# Mutating a minibinder against Cas2

The target is the CRISPR-associated endoribonuclease Cas2 from Ferroacidibacillus organovorans.

Target sequence: MAIGRSFYLICYDIRDQKRWRKCHKLLKSYGAPLQYSIFQCHLSKTTMSKLRWELSVIFAEEDSLLIAPIHDADVNRIVQWNVKNIIEKKEDRFKLF

Starting minibinder: SSSEEEIQLFITIIRIFEKILLSRFRGNERKRRQARRLLNQLRREARKNRRNFRIYLRYFIRYLLALARGNFPSFEEFLRELRS

Computed backbone of the complex, before any changes:
């Protein structure tokens, strides 16, 4: 079956330190940190929906969340600048065989 | 230090968010122009602070997310926060 995973940036502004740490810990199970309060993930739509629900349990009304799909060109640019947070883009390149 | 790497990554993130912002404000040219102007100012300010950008990164991300919510905070107030 087709691999339906996409790369995402997940950016958050959480006003409480305890909730911030919970969000950070949750996101580490899905992806890799890029910058303060910004994660990169490689997830299917179904898995992203599960993550959104889990984040909603943590977030308060005053908190902010932005989830942005990343185009392949932008993924490569990010990898070049942060080798320790290697993006699993290679799966898409090799699945066509 | 890797401050230059942090700035270049942040600029790439702004480019991604710009696409989302402009799509969100489709049909509202005043907000699209304002968003473009504020994003350009944010890029310029990040480059001005390249030496210690990591220290200020939280404030830059907070401002970007405020723009993404459709809140257009005063750029002068943002600058005052950076200087405090």
């Amino acid at each position: 079956m087709a691999i339906g995973r996409s790369f995402y940036l997940i950016c958050y502004d959480i006003r409480d330190q305890k909730r911030w740490r919970k969000c950070h810990k949750l996101l580490k199970s899905y992806g890799a940190p890029l910058q303060y309060s910004i994660f990169q993930c490689h997830l299917s739509k179904t898995t992203m929906s599960k993550l959104r629900w889990e984040l909603s349990v943590i977030f308060a009304e005053e908190d902010s969340l932005l989830i942005a799909p990343i185009h392949d060109a932008d993924v490569n640019r990010i990898v070049q600048w942060n080798v320790k947070n290697i993006i699993e883009k290679k799966e898409d390149r090799f699945k066509l065989f | 230090s890797s401050s230059e790497e942090e700035i270049q990554l942040f600029i790439t993130i702004i480019r991604i968010f710009e696409k989302i912002l402009l799509s969100r404000f489709r049909g509202n040219e005043r907000k699209r122009r304002q968003a473009r102007r504020l994003l350009n100012q944010l890029r310029r300010e990040a480059r001005k602070n390249r030496r210690n950008f990591r220290i200020y990164l939280r404030y830059f991300i907070r401002y970007l997310l405020a723009l993404a919510r459709g809140n257009f905070p005063s750029f002068e107030e943002f600058l005052r926060e950076l200087r405090s």

The structures and binding effects described here all come from computation, and none is measured.

## Helix 1 of the binder

Binder I13 rests against the target's L9 and I38. Is predicted binding tighter or looser after I13Q?

Looser, and the model finds no dependable placement for the mutant. A polar amide probably suits this hydrophobic patch poorly. The starting sequence remains the working design.

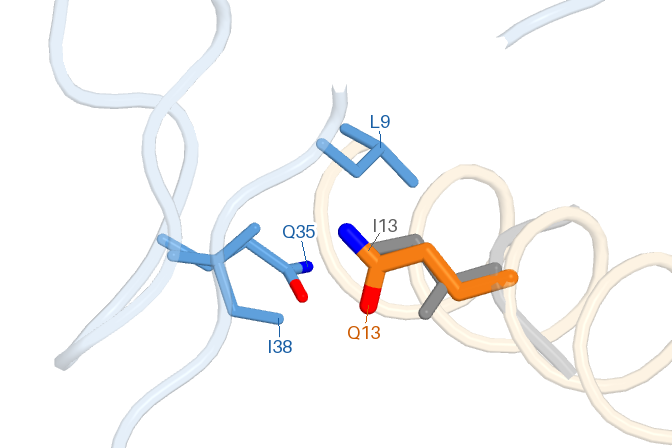
Binder mutation I13Q by target L9, Q35 and I38, with the old side chain gray, the new one orange and target residues blue, as in all close-ups. In every panel, a dashed line is a polar contact in that particular model; the text goes by what most predictions agree on, which may be fewer bonds.

Binder K19 only grazes the target's D74. Is K19R expected to raise or lower affinity?

It is expected to raise it. The arginine forms a salt bridge with D74 and lies against target H71, probably helped by its longer reach and broad, flat charged group. This mutant becomes the working design.

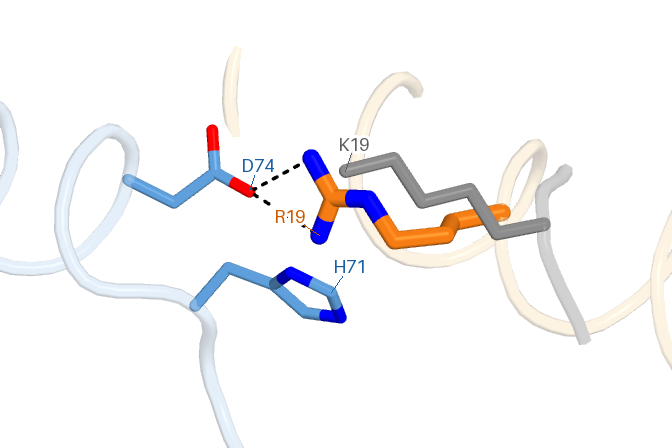
K19R beside target H71 and D74.

Binder T12 touches the target's R77 and I78. Would T12V tighten or loosen the modelled grip?

Tighten it, in the prediction, so the mutation is kept. Valine stays against R77 but no longer lists toward I78 enough to pack on it, so the contacts do not readily explain the gain. Swapping a hydroxyl for a methyl may suit a partly buried position.

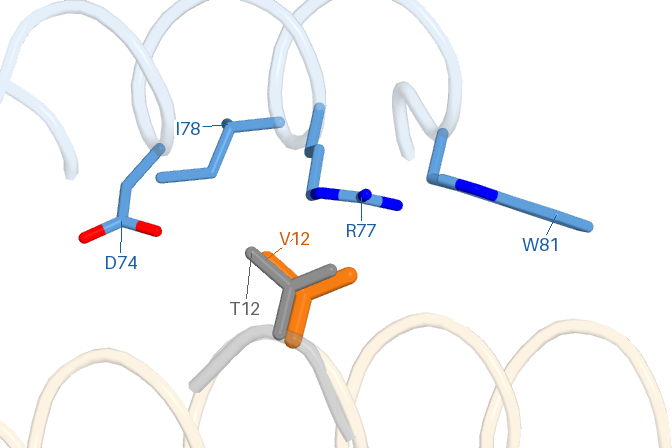
T12V among target D74, R77, I78 and W81.

Binder R19 now engages target H71 and D74. Is the R19L mutant predicted to bind more strongly or more weakly than the working design?

Much more weakly, by prediction, with no reliable bound arrangement. Leucine cannot form the salt bridge to D74, which is the likely cost. The arginine stays.

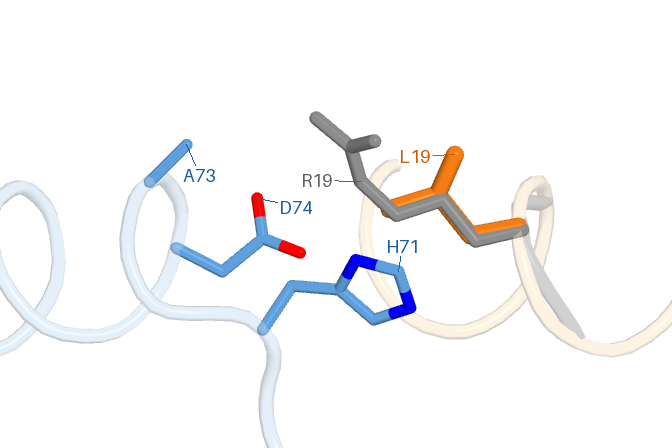
R19L near target H71, A73 and D74.

## Helix 3, the target's strands and neighboring positions

Binder I16, in helix 1, contacts target L9 and D74, while R69, in helix 3, hydrogen-bonds to target S64. Is computed binding tighter or looser with I16R and R69N together?

Far looser in the model, which cannot place the mutant with confidence, and neither mutation is kept. Arginine may crowd a partly hydrophobic site, or asparagine may be too short to reach S64. Their effects cannot be separated here.

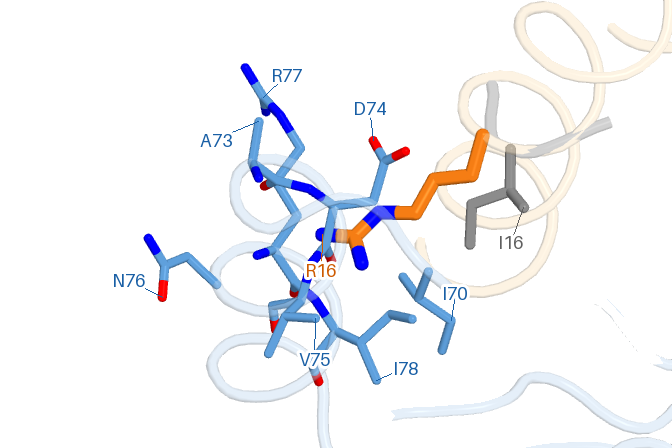
I16R near target I70, D74, R77 and I78.

Binder L65 lies across the target's C11, Y12, D13 and L66. Should L65D be expected to enhance or reduce affinity?

A large reduction is expected, and no convincing complex emerges. Aspartate would put a negative charge on a largely nonpolar surface and next to the acidic D13, both probably costly. The leucine stays.

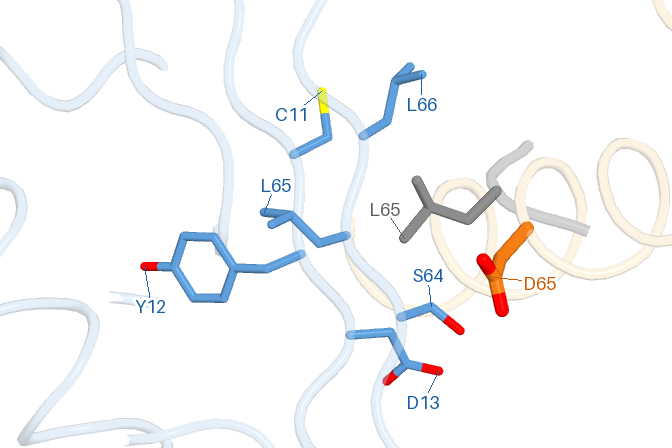
L65D by target C11, Y12, D13 and L66.

Binder R62 forms a salt bridge with target D13 and also leans on the like-charged target R15. Would R62L tighten or loosen the predicted hold?

The predicted hold loosens greatly, and the binder's position becomes uncertain. Losing the pairing with D13 appears to outweigh any relief from repulsion by R15. The mutation is dropped.

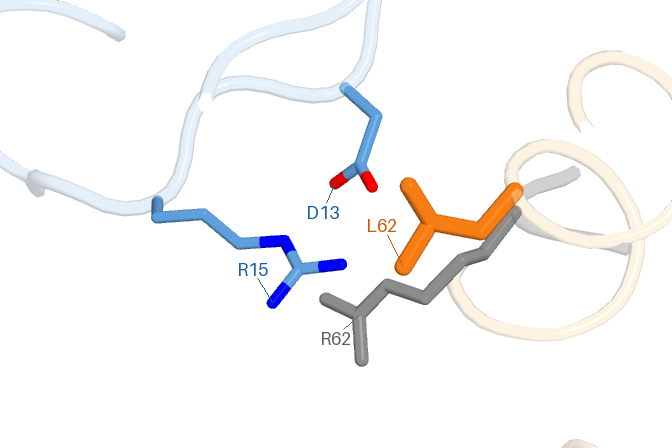
R62L beside target D13 and R15.

Binder L64, in helix 3, has no consistent contact with the target. Is the L64I mutant a stronger or weaker predicted binder than the working design?

A stronger predicted binder, and it becomes the working design. Isoleucine meets target L66 and the binder shifts on the surface. Binder F17 trades target C11 for A68, while binder E5 gains a backbone hydrogen bond with target W81 and comes near target E88. The benefit may come from this reseating as much as from the new hydrophobic contact.

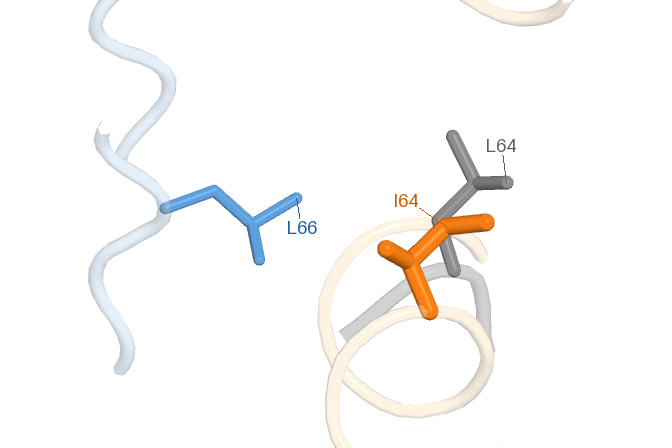
L64I next to target L66.

Binder I16 now touches target I70 and D74, and binder I61 covers target C11, Y12, D13, S64 and L66. Tighter or looser predicted binding after I16V with I61T?

Neither, really: the prediction is about level, and the working design stands. Valine keeps the old partners and adds target L9, while threonine keeps all but Y12. Both branch at the same carbon as isoleucine, which may let them fill similar spaces.

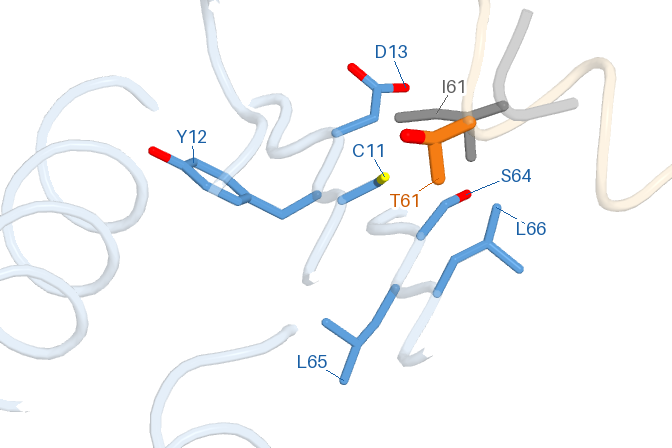
I61T against target C11, Y12, D13, S64 and L66.

Is I16V alone, at that same contact with target I70 and D74, expected to enhance or reduce affinity?

It is expected to do neither, and it is not adopted. Valine touches target L9 and D74 and lets go of I70, so a slightly smaller hydrophobic residue seems adequate. This also suggests that I61T had little effect in the pair.

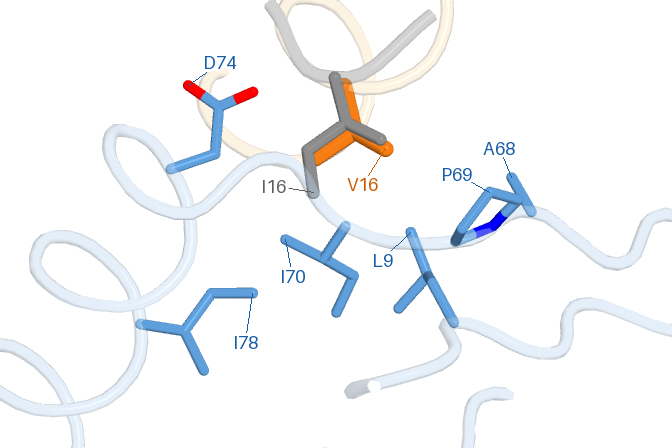
I16V among target L9, I70, D74 and I78.

Binder R50 sits in a loop, with no lasting contact to the target. Would R50A tighten or loosen the computed grip?

Loosen it, by prediction, so R50 stays. Alanine makes no lasting contact either, yet the binder shifts: its I13, I16 and F17 leave target L9, I70 and A68, respectively, while other contacts form. The effect looks indirect, and the contacts do not reveal its cause.

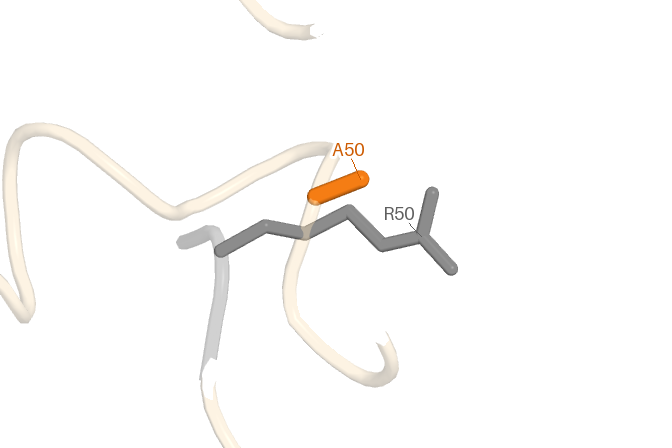
R50A, with no target residue close enough to draw.

In the working design, binder R58 in helix 3 forms a salt bridge with target D13 and lies against target R15. Is the R58I mutant predicted to be a stronger or weaker binder?

It is predicted to be much weaker, has no trustworthy docking position and is set aside. As with R62L, replacing the arginine paired with D13 by a hydrophobic residue is costly, which suggests that D13 needs a positive partner.

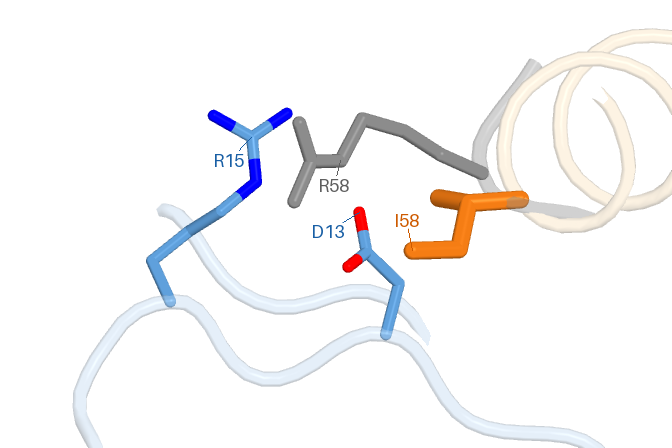
R58I beside target D13 and R15.

## The edges of the interface and helix 2

Binder R19 still rests on target H71 and pairs with D74. Is modelled binding tighter or looser after R19T?

Looser in the model, so arginine is retained. Threonine makes no regular contact with the target. Polarity alone seems insufficient here, where both reach and positive charge appear to matter.

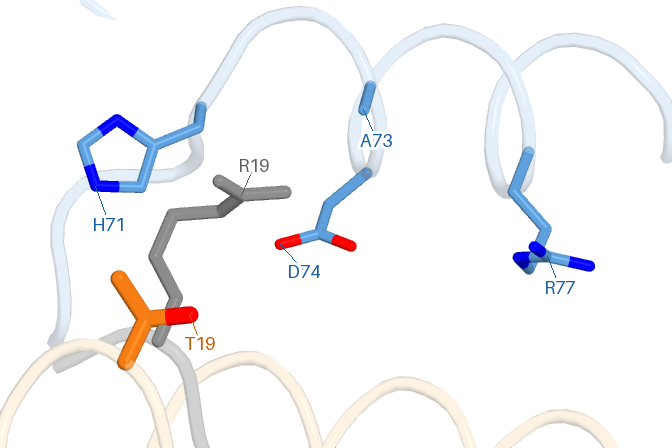
R19T near target H71, D74 and R77.

Binder E5, early in helix 1, has a backbone hydrogen bond with target W81 and sits near the like-charged target E88. Binder R30, in helix 2, has no persistent target contact. Are E5Q and R30E together expected to enhance or reduce affinity?

They are expected to enhance it, and both enter the working design. Glutamine keeps the hydrogen bond without the repulsion from E88, while E30 stays clear of the target. That relief is a plausible reason, but neither mutation is tested alone.

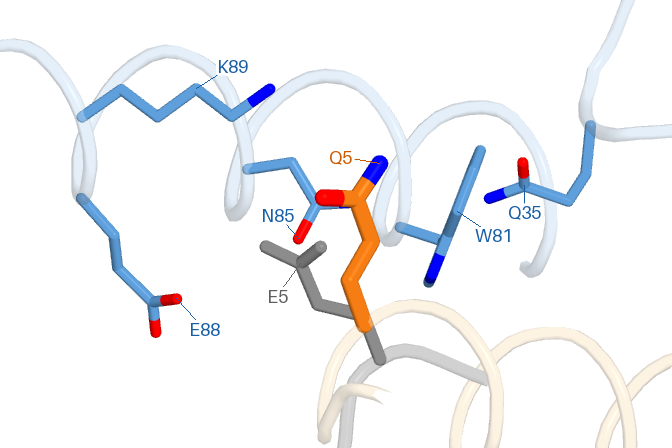
E5Q near target Q35, W81 and E88.

Binder R15, in helix 1, presses against the like-charged target R77, and binder F53, in helix 3, touches target Q35 and I38. Would R15D with F53Y tighten or loosen the predicted grip?

The predicted grip tightens, and both mutations are carried forward. Aspartate turns a repulsion into a salt bridge with R77. Tyrosine hydrogen-bonds to Q35 and lies against Q35 and target Y36, although binder Q5 loses its bond with target W81. Either mutation, or both, could supply the gain.

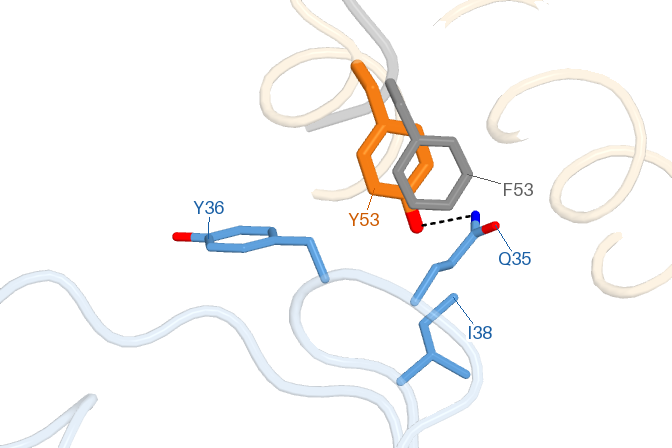
F53Y by target Q35, Y36 and I38.

Binder V12 touches target R77, and binder R19 engages target H71 and D74. Is the mutant with V12A and R19D a stronger or weaker predicted binder than the working design?

A far weaker one in the prediction, and it is discarded. Alanine loses touch with the target. D19 faces the like-charged D74 and pairs with R77, while binder D15 loses its own bridge to R77. The charge reversal fits the other losses at position 19, but V12A may contribute too.

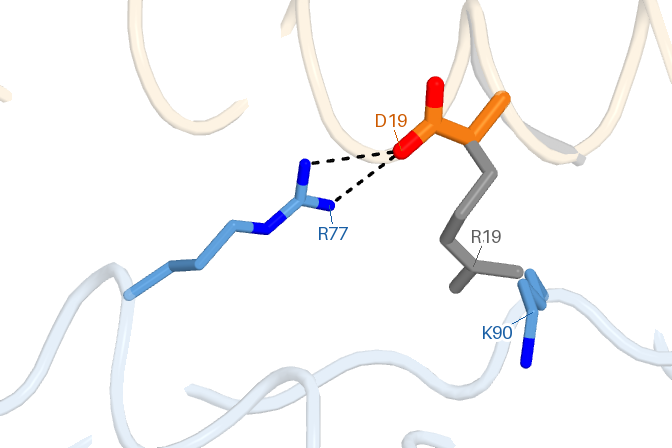
R19D with target R77 and K90.

Binder I20, in helix 1, just brushes target A68, P69 and I70. Tighter or looser computed binding after I20H?

Neither: computed binding is about unchanged, and isoleucine stays. Histidine settles against target A68, P69 and F97 and hydrogen-bonds to the backbone of P69. These added contacts bring no clear benefit, perhaps because burying a polar ring offsets them.

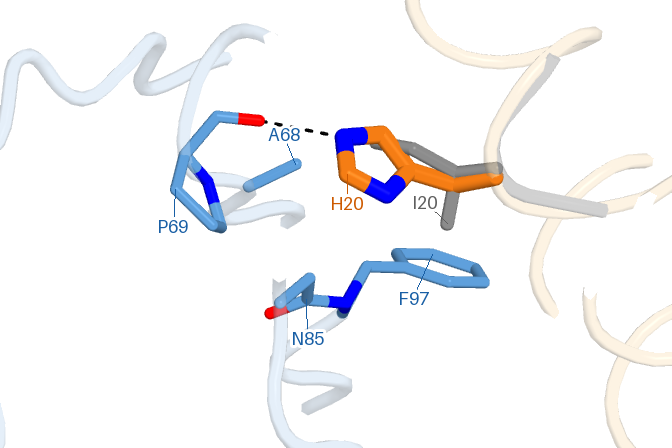
I20H near target A68, P69 and F97.

Binder L38, in helix 2, makes no sustained contact with the target. Is L38G expected to enhance or reduce affinity?

It is expected to reduce it sharply, so leucine is kept. Glycine has no steady contact either, and the modest rearrangements elsewhere do not explain so large a loss. Glycine favors helices poorly and may leave a hole in the binder's own core.

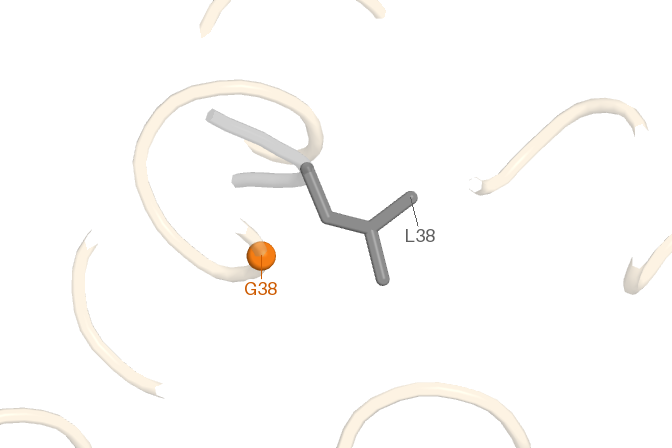
L38G, with no target residue near enough to show.

## The whole interface

The best design carries E5Q, T12V, R15D, K19R, R30E, F53Y and L64I. It is predicted to bind far better than the starting sequence, and its interface is modelled with confidence.

Final sequence: SSSEQEIQLFIVIIDIFERILLSRFRGNEEKRRQARRLLNQLRREARKNRRNYRIYLRYFIRYILALARGNFPSFEEFLRELRS

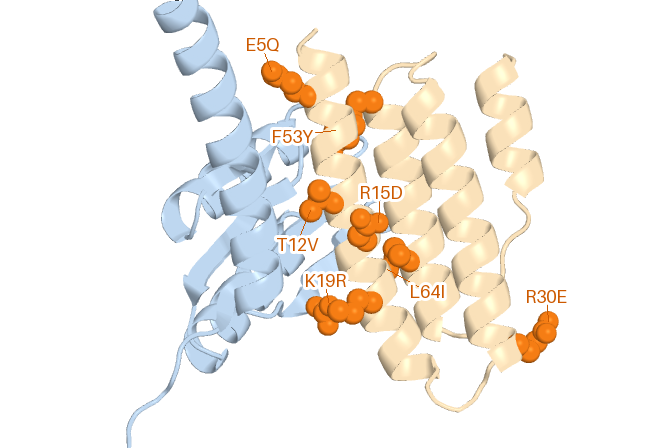
The final complex, with the target pale blue, the binder pale orange and side chains that differ from the start as orange spheres.

What does this target want from a binder?

The predictions favor a hydrophobic center built from helices 1 and 3. Binder L9, I13, I16, F17, L57, F60, I61 and I64 cover a surface that includes target L9, C11, L34, I38, L66 and A68. Valine is preferred to threonine at binder position 12, and tolerated at 16. Threonine at 61 is tolerated alongside V16.

Around that center, the predictions favor matched charges: arginine at binder 19 for target D74, and an arginine in helix 3 for target D13, supplied by R62 at first and R58 in the final design. Aspartate at binder 15 opposite target R77, tyrosine at 53 by target Q35 and glutamine at 5 near target E88 also appear suitable, though each is tested only in a pair.

They disfavor glutamine at binder 13, aspartate at 65, and replacing the arginines that pair with target D13 or D74. Binder L38 and R50 also appear worth keeping, even though neither steadily touches the target.